Designing an antibody against the thiamine biosynthesis protein ThiS

This site on bacterial ThiS mixes acidic side chains with basic ones and small hydrophobic patches. A binder has to replace the water around the charged groups with suitable partners while fitting the greasy surface between them. Every structure and binding effect here is predicted by computation, and none is measured.

Target: MEIRINGREERRKACSIAELVAGRGLTAGSLIVEHNGRIIKQDDWGEVMLGQGDVLEMLNFVGGG

Starting antibody Fv: VH: QVQLVQSGAEVKKTGSSVKVSCKASGYNFGIHTVHWVRQAPGQALEWMGHFNILIDRTKYNDKFKGRVTLTVDRSMSTAYMELSSLRSEDTAMYYCKTQTGYGVYWGQGTMVTVSS VL: DIVMTQSPDSLAVSLGERATINCKSSQSLLYSGNGYRQLTWYQQKPGQPPKLLIYWASTRASGVPDRFSGSGSGTDFTLTISSLQAEDVAVYYCQNYYDGRLTFGQGTKVEIK

This is the structural model for those sequences.
């Protein structure tokens, strides 16, 4: 399926948001995920499966710089 | 291929504690939440809490306030549920369950019998 | 807190007849702010853990016969067994998921009349 992550098109097999986060090596700490215009709480990532044409925005605030 | 294998049945006295294990295999233990659900004989399923392994965080059903402690051992791919201050009403089948991108999986259950 | 209420508590149906189980949530199952909440149906036979039947309100799990169907949205959901078979005698549970919490209906026992 094709999805758009942070403005870039990607081809991927079906997966949950949790699987996507883990597979990209992202730290879960301050990570915010917006799926199709809606913020998905971290406890819900495992329950939201990605589908064809989905749009994800992933924002990670890293403190202390 | 996904498998959740729980520890054996327990008989406990009121006021004691029980710790049930749930060993996972066939998937990445580190990214999927483990839920604990119990069922008293002839009764409905009741959610006890979860351990979100990916973010290292727990949530509990308020009904159990302070009596349930959930932990994991990542090296052993094992989740634990400890229930303290046992009462006869805690007699139930205790299940672990998880969801992967491939489905919903339940452990076989652990019967805990609490006698006065 | 979300409360899931099933009706009826028990149901006796003749072989080959339709069984209908309702599940009502106290709040809409659309997740506030992200639009996703999932309603799940389980079948449970004596001495066994629950078995997944339906997820996302209407999607049959792999290996589940097509006589099982799920429908509904918002607060009102239905599990239908179009032609009851002997092996369908079980207790059926609906389940809601919200903010990491699971909530189960009280169960509906289906028996052969």
């Amino acid at each position: 399926m094709e999805i758009r992550i942070n403005g870039r098109e990607e081809r991927r097999k079906a997966c949950s948001i949790a699987e996507l986060v883990a597979g990209r090596g992202l730290t879960a700490g301050s990570l915010i995920v917006e799926h199709n215009g809606r913020i998905i709480k971290q406890d819900d990532w495992g329950e939201v499966m990605l589908g064809q044409g989905d749009v994800l925005e992933m924002l990670n605030f890293v403190g202390g710089g | 291929q996904v498998q959740l294998v729980q520890s054996g049945a327990e008989v406990k006295k009121t006021g004691s504690s029980v710790k049930v294990s749930c060993k996972a295999s066939g998937y990445n233990f580190g990214i999927h939440t483990v839920h604990w659900v119990r069922q008293a004989p002839g009764q409905a399923l009741e959610w006890m809490g979860h351990f979100n392994i990916l973010i290292d965080r727990t949530k509990y059903n308020d009904k159990f306030k302070g009596r349930v402690t959930l932990t994991v051992d990542r090296s052993m791919s094992t989740a634990y549920m400890e229930l303290s201050s046992l009462r006869s009403e805690d007699t139930a089948m205790y299940y672990c369950k998880t969801q992967t991108g491939y489905g919903v999986y339940w452990g076989q259950g652990t019967m805990v019998t609490v006698s006065s | 807190d979300i409360v899931m209420t099933q009706s009826p508590d028990s149901l006796a149906v003749s072989l080959g007849e339709r069984a209908t189980i309702n599940c009502k949530s106290s709040q809409s199952l659309l997740y506030s702010g992200n639009g996703y909440r999932q309603l799940t149906w389980y079948q449970q036979k004596p001495g066994q853990p629950p078995k997944l039947l339906i997820y996302w309100a209407s999607t049959r799990a792999s290996g589940v016969p097509d006589r099982f169907s799920g429908s509904g949205s918002g607060t009102d959901f239905t599990l239908t067994i179009s032609s009851l078979q002997a092996e369908d005698v079980a207790v059926y549970y609906c389940q809601n998921y919200y903010d990491g919490r699971l909530t189960f209906g009280q169960g509906t026992k289906v028996e052969i009349k």

Numbering runs sequentially along each chain. Antibody residues are marked heavy or light, and all others belong to the target. Each candidate is made from the best design so far, the parent, and compared with it.

The first candidate is heavy Tyr102Ala, at a CDR-H3 tyrosine with no lasting target contact. The change is predicted to help binding and is carried forward. The alanine grazes Ala14 and Met49, and the pose shifts. Heavy His32 and His35 gain hydrogen bonds to Glu19 and Glu47, while heavy His50 and Asn52 lose theirs to the Asp43 side chain. Removing the ring probably lets the antibody settle differently.

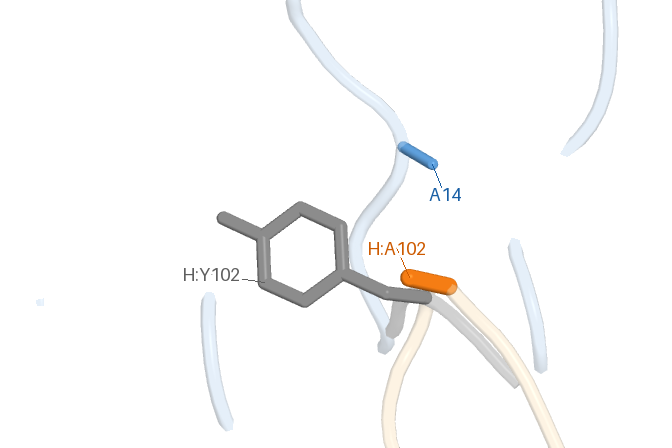
Heavy Tyr102Ala near Ala14, with the old binder laid onto the new pose, the old side chain gray, the new one orange and target residues blue. These views use one predicted model apiece and draw its polar contacts as dashes; the text follows the consensus of the predictions, so the two can differ.

Heavy Ile55Ser + Arg57Lys with light Tyr55Arg + Tyr97Asp replaces residues touching Asp43 (both heavy positions), Met49 (light 55), and Asp44 and Glu47 (light 97). There is reason to expect weaker binding. Light Arg55 pairs with Glu47, but the heavy 57 salt bridge disappears and light Asp97 sits beside two acids, where repulsion is likely.

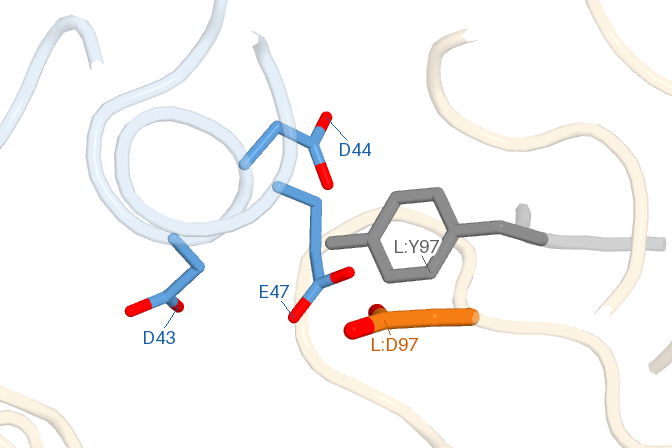
Light Tyr97Asp with Asp43, Asp44 and Glu47.

In heavy Ile31Val + Gln99Arg, the isoleucine lies against Glu19 and Ala22, and the glutamine bonds to the Glu47 backbone and touches Met49. With both changes the complex is predicted to be more stable, making this the parent. The valine adds Ala18 to its contacts and the arginine forms a salt bridge with Glu47. Either a closer fit or charge pairing could be responsible.

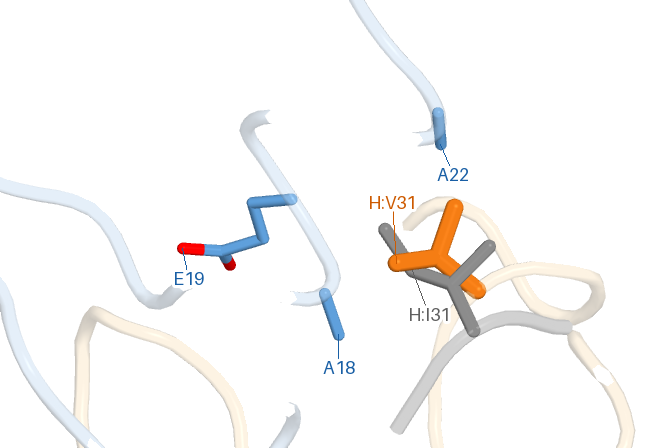
Heavy Ile31Val with Ala18, Glu19 and Ala22.

Heavy Arg99Gln with light Tyr31Asp alters that bridging arginine and a tyrosine resting on Arg38. For this variant, predicted binding strength shrinks. The glutamine returns to the Glu47 backbone and the aspartate pairs with Arg38, so the new salt bridge apparently does not repay what is lost.

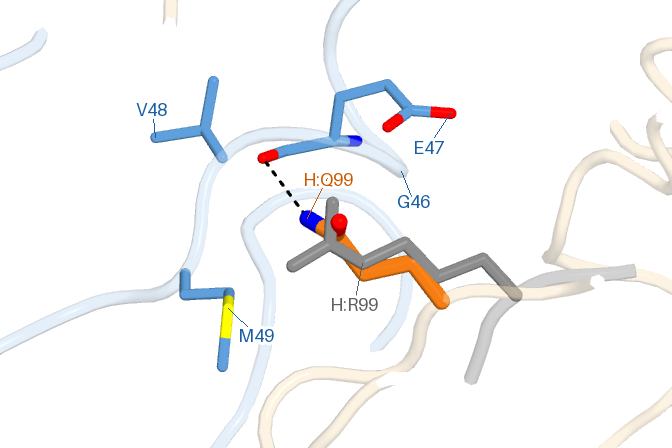
Heavy Arg99Gln with Gly46, Glu47, Val48 and Met49.

Next is heavy Ile55Thr + Thr100Val with light Ser32Thr + Tyr36Asn. Heavy Ile55 touches Ala28, Gln42 and Asp43, and light Tyr36 touches Asp44, Glu47 and Val48. Heavy Thr100 only brushes Glu19, as light Ser32 does Arg38. The computed call is about unchanged, and the parent stays. Heavy Thr55 keeps only Gln42 and both light positions lose contact, suggesting that those interactions are dispensable or offset elsewhere.

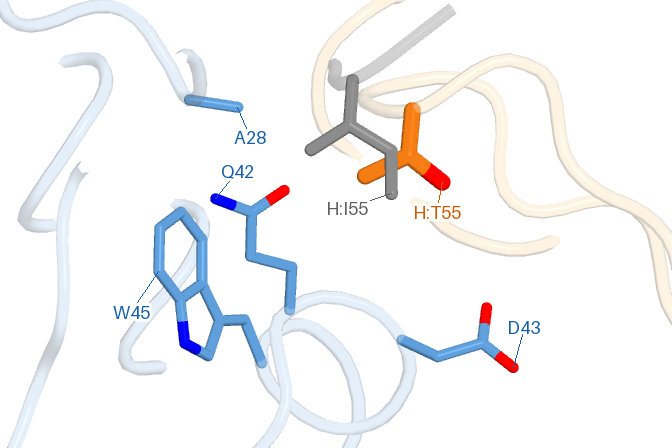
Heavy Ile55Thr with Ala28, Gln42, Asp43 and Trp45.

Light Tyr31Glu + Tyr97Pro removes one ring from Arg38 and another that hydrogen-bonds to Asp43 and Asp44. Predicted affinity stays roughly where it was, and neither change is kept. The glutamate still touches Arg38, and the proline touches only Glu47. The pose shifts and heavy Lys97 pairs with Glu47, perhaps compensating.

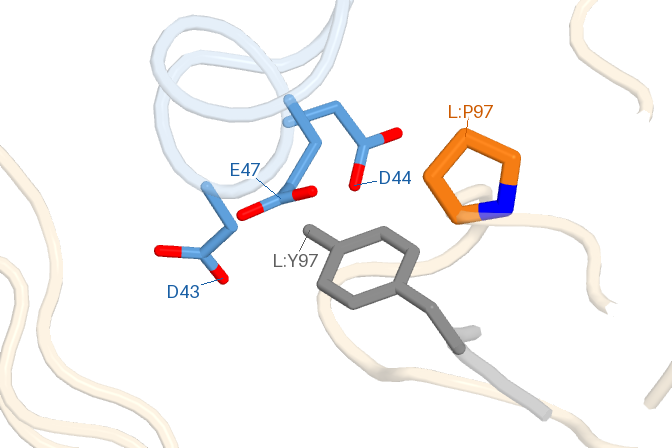
Light Tyr97Pro with Asp43, Asp44 and Glu47.

Heavy Thr100Glu with light Tyr36Asp + Tyr97Trp + Gly100Ser replaces the threonine near Glu19, two tyrosines against Asp44 and Glu47, and a glycine grazing Asp44. The set is predicted to help binding and becomes the parent. The tryptophan takes over the Val48 contact and Glu47 backbone bond that light 36 gives up, and the serine hydrogen-bonds to Asp43 and Asp44. These gains may outweigh placing heavy Glu100 near the like-charged Glu19.

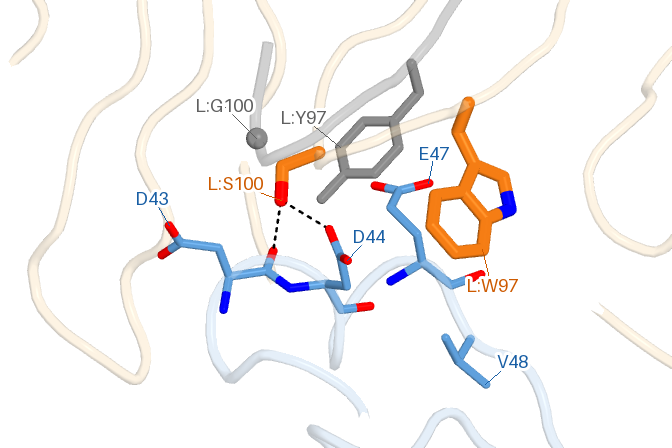
Light Tyr97Trp + Gly100Ser with Asp43, Asp44, Glu47 and Val48.

Heavy Ile55Val + Gly101Glu with light Tyr31Arg + Ser100Gly alters that serine and three other contacts. The isoleucine touches Gln42 and Asp43, the glycine backbone bonds to Glu19, and the tyrosine meets His35, Arg38, Ile40 and Val48. There is reason to expect weaker binding. Light Arg31 loses contact, light Gly100 keeps only a backbone bond, and heavy Glu101 brings another acid near Glu19. Any of these could contribute.

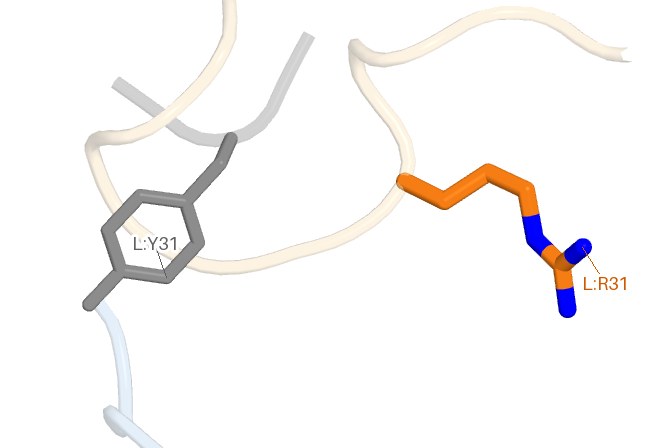
Light Tyr31Arg, with the old binder laid onto the new pose and no target residue close enough to draw.

Heavy Ile55Trp + Arg99His replaces the isoleucine on Gln42 and Asp43 and an arginine now only skimming Gly46, Glu47 and Met49. With these changes the complex is predicted to be far less stable. No reliable pose emerges, so contacts cannot explain the result.

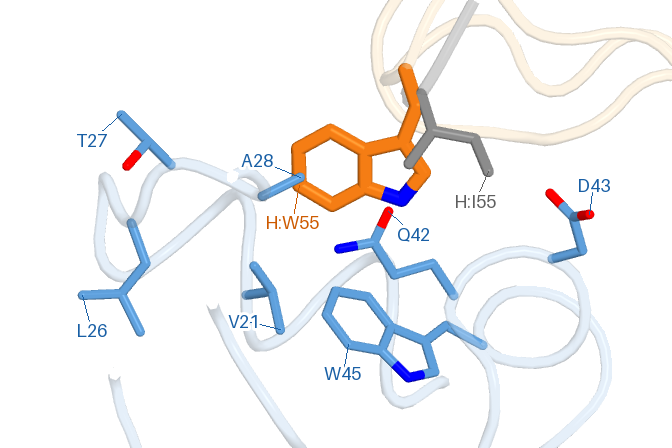
Heavy Ile55Trp with Ala28, Gln42, Asp43 and Trp45 among the surrounding residues.

In heavy Leu54Met with light Trp97Phe, the leucine rests on Ala18 and Trp45, and the tryptophan on Asp44, Glu47 and Val48. Predicted binding strength grows, and this variant becomes the parent. The methionine keeps both contacts and the phenylalanine keeps the two acids, while heavy Val31 regains Ala18 and heavy His35 and Arg99 settle against Glu47. A flexible chain and a smaller ring may allow a snugger fit.

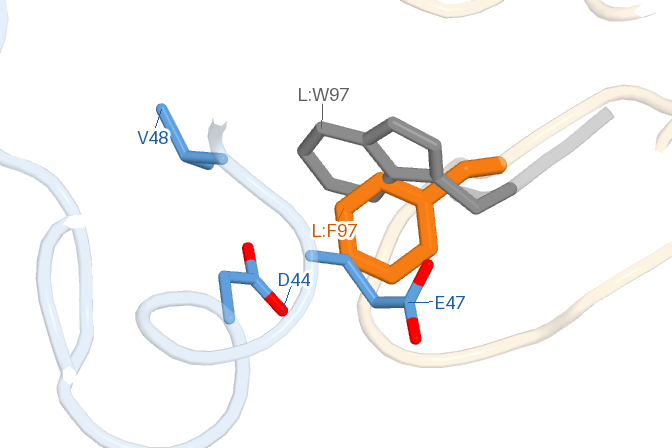
Light Trp97Phe with Asp44, Glu47 and Val48.

Heavy Arg99Gln + Gly101Glu with light Tyr31Leu + Ser100Gly changes the partners of Glu47 and Met49, of Glu19, of Arg38, Ile40 and Val48, and of Asp43 and Asp44, respectively. The computed call is greatly weakened. The glutamate moves against Ser16, Gly46 and Met49 and loses the Glu19 bond, the leucine detaches, and the serine's side-chain bonds vanish. The cost is probably shared.

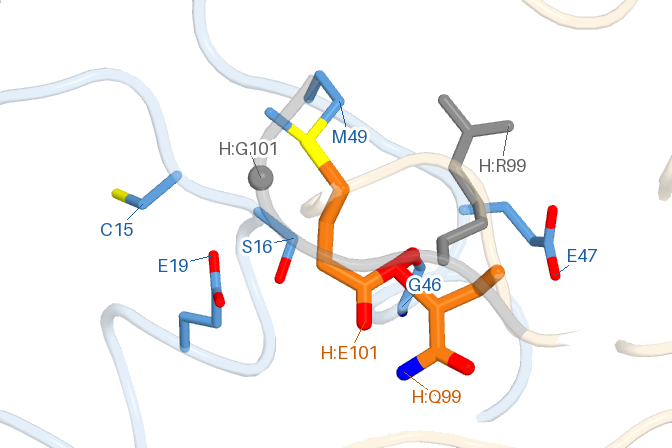
Heavy Gly101Glu + Arg99Gln with Ser16, Glu19, Glu47 and Met49, the old binder laid onto the new pose.

Heavy Asn52Arg replaces an asparagine that hydrogen-bonds to Asp43. Predicted affinity falls sharply. The arginine lies against Asp43 but bonds to the Gln42 backbone and forms no salt bridge, and heavy His50 also loses its Asp43 bond. The position seems to need a short donor more than a positive charge.

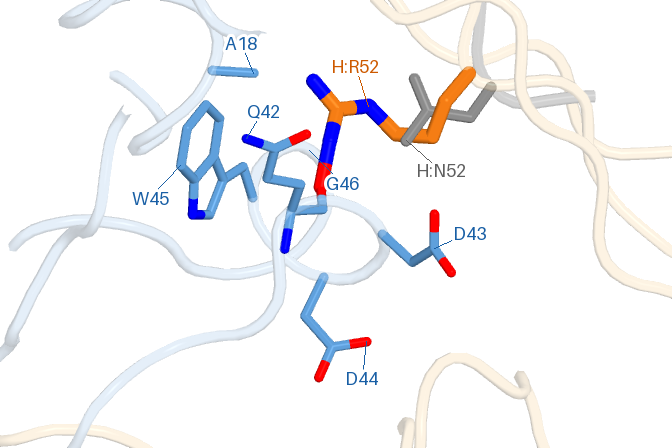
Heavy Asn52Arg with Gln42, Asp43, Asp44 and Trp45.

Heavy Ile55Phe with light Gly33Ser changes the isoleucine on Gln42 and Asp43 and a glycine at the fringe of Arg38. The pair is predicted to hurt binding. The ring reaches Ala28 and Trp45, and heavy Arg57 pairs with Asp43, but heavy His50, heavy Asn52 and light Ser100 all lose their Asp43 bonds. The added bulk may disturb that network.

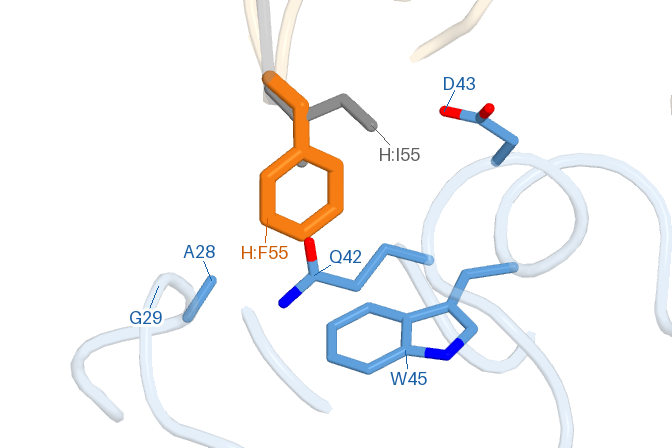
Heavy Ile55Phe with Ala28, Gln42, Asp43 and Trp45.

Heavy Met54Leu + Ile55Leu + Arg99Gln with light Gly35Ser alters the contacts to Ala18 and Trp45, Gln42 and Asp43, and Glu47 and Met49, along with a glycine clear of the target. There is reason to expect much weaker binding. The glutamine turns from Glu47 to Glu19, the leucines lose Trp45 and Asp43, and heavy His50 and Asn52 again release Asp43. Even conservative swaps may unsettle this loop.

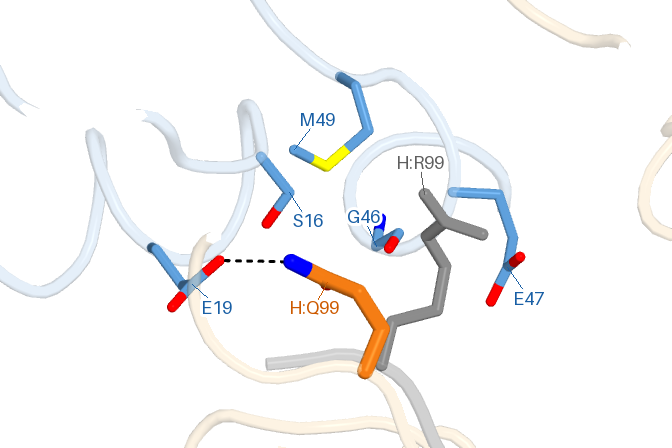
Heavy Arg99Gln with Glu19, Glu47 and Met49.

Heavy Gly101Leu with light Tyr31Phe replaces the glycine bonded to Glu19 and the tyrosine on Arg38, Ile40 and Val48. With both, the complex is predicted to be less stable. The leucine keeps the bond and adds Cys15, while the phenylalanine only brushes Arg38. The missing hydroxyl may matter, though crowding by the leucine cannot be excluded.

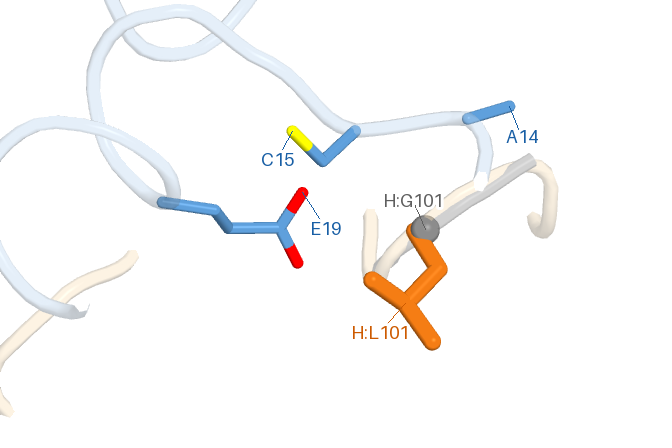
Heavy Gly101Leu with Ala14, Cys15 and Glu19.

Light Arg37Lys + Ser100Lys changes an arginine paired with Asp54 and the serine bonded to Asp43 and Asp44. For this variant, predicted binding strength shrinks greatly. Neither lysine forms a salt bridge, and heavy His50 and Asn52 lose Asp43. Geometry appears to count for more than charge alone.

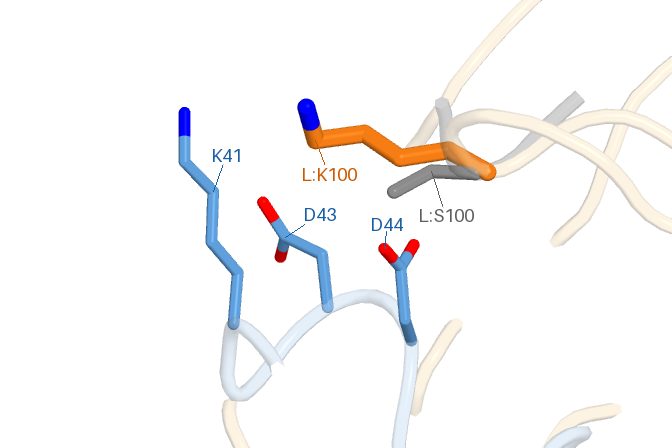
Light Ser100Lys with Lys41, Asp43 and Asp44.

Heavy Asn52Arg + Arg57Asn + Lys59Tyr with light Arg37Tyr replaces, in order, a hydrogen-bond donor to Asp43, an arginine grazing it, a lysine near Lys41, and the partner of Asp54. The computed call is greatly weakened. The pose is too uncertain to interpret, although heavy Asn52Arg was already costly alone.

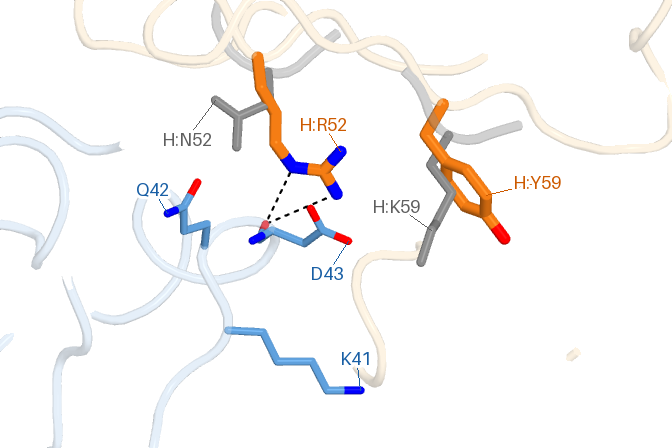
Heavy Asn52Arg + Lys59Tyr with Lys41, Gln42 and Asp43.

Heavy Ile55Phe + Lys59Arg + Gly101Ala with light Phe97Tyr alters residues beside Gln42 and Asp43, Lys41, Glu19, and Asp44 and Glu47, respectively. Predicted affinity falls steeply. Heavy Arg57 and Arg59 pair with Asp43 and the tyrosine bonds to Asp44, yet heavy His50 and Asn52 lose Asp43 and heavy Met54 leaves Trp45. The salt bridges seem a poor substitute.

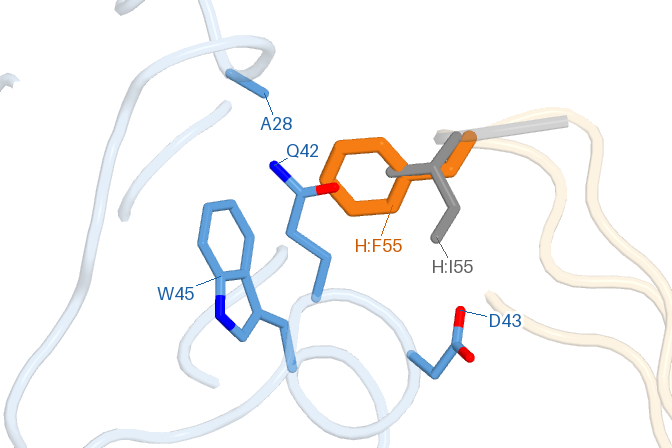
Heavy Ile55Phe with Ala28, Gln42, Asp43 and Trp45.

The best design carries heavy Ile31Val + Leu54Met + Gln99Arg + Thr100Glu + Tyr102Ala and light Tyr36Asp + Tyr97Phe + Gly100Ser. It is predicted to bind far better than the start, with a confidently modelled interface.

Best design: VH: QVQLVQSGAEVKKTGSSVKVSCKASGYNFGVHTVHWVRQAPGQALEWMGHFNIMIDRTKYNDKFKGRVTLTVDRSMSTAYMELSSLRSEDTAMYYCKTREGAGVYWGQGTMVTVSS VL: DIVMTQSPDSLAVSLGERATINCKSSQSLLYSGNGDRQLTWYQQKPGQPPKLLIYWASTRASGVPDRFSGSGSGTDFTLTISSLQAEDVAVYYCQNFYDSRLTFGQGTKVEIK

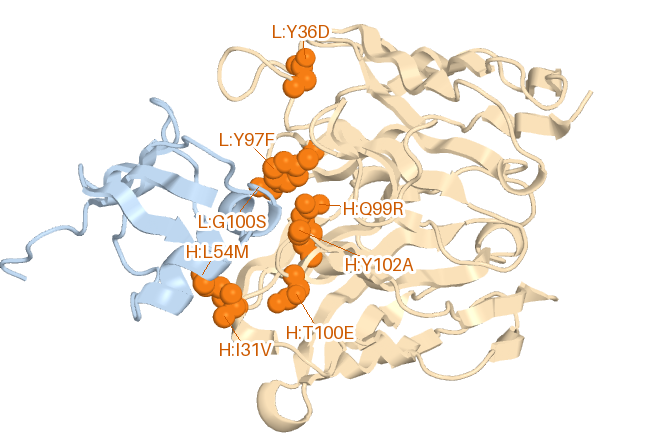
The final complex, with the target pale blue, the binder pale orange and the side chains that differ from the start as orange spheres.

The predictions favor compact hydrogen-bond donors around Asp43 and Asp44: heavy His50, heavy Asn52 and light Ser100. The two heavy-chain bonds are traded away without penalty in an early pose, but their loss repeatedly accompanies weaker predicted binding later. Glu47 suits heavy His35, heavy Arg99 and a ring at light 97, and Glu19 suits the backbone of heavy Gly101. Heavy Val31, Met54 and Ile55 supply moderate hydrophobic bulk along Ala18, Ala22, Trp45 and Gln42, with a small residue preferred at heavy 102. Light Tyr31 covers Ile40 and Val48, light Trp56 covers Met49, and light Arg37 and Asp99 pair with Asp54 and Lys41.

The predictions disfavor arginine at heavy 52. Less certainly, since these changes come only in combinations, they disfavor aromatics at heavy 55, glutamine at heavy 99, side chains at heavy 101, aspartate at light 97, and lysine or glycine at light 100.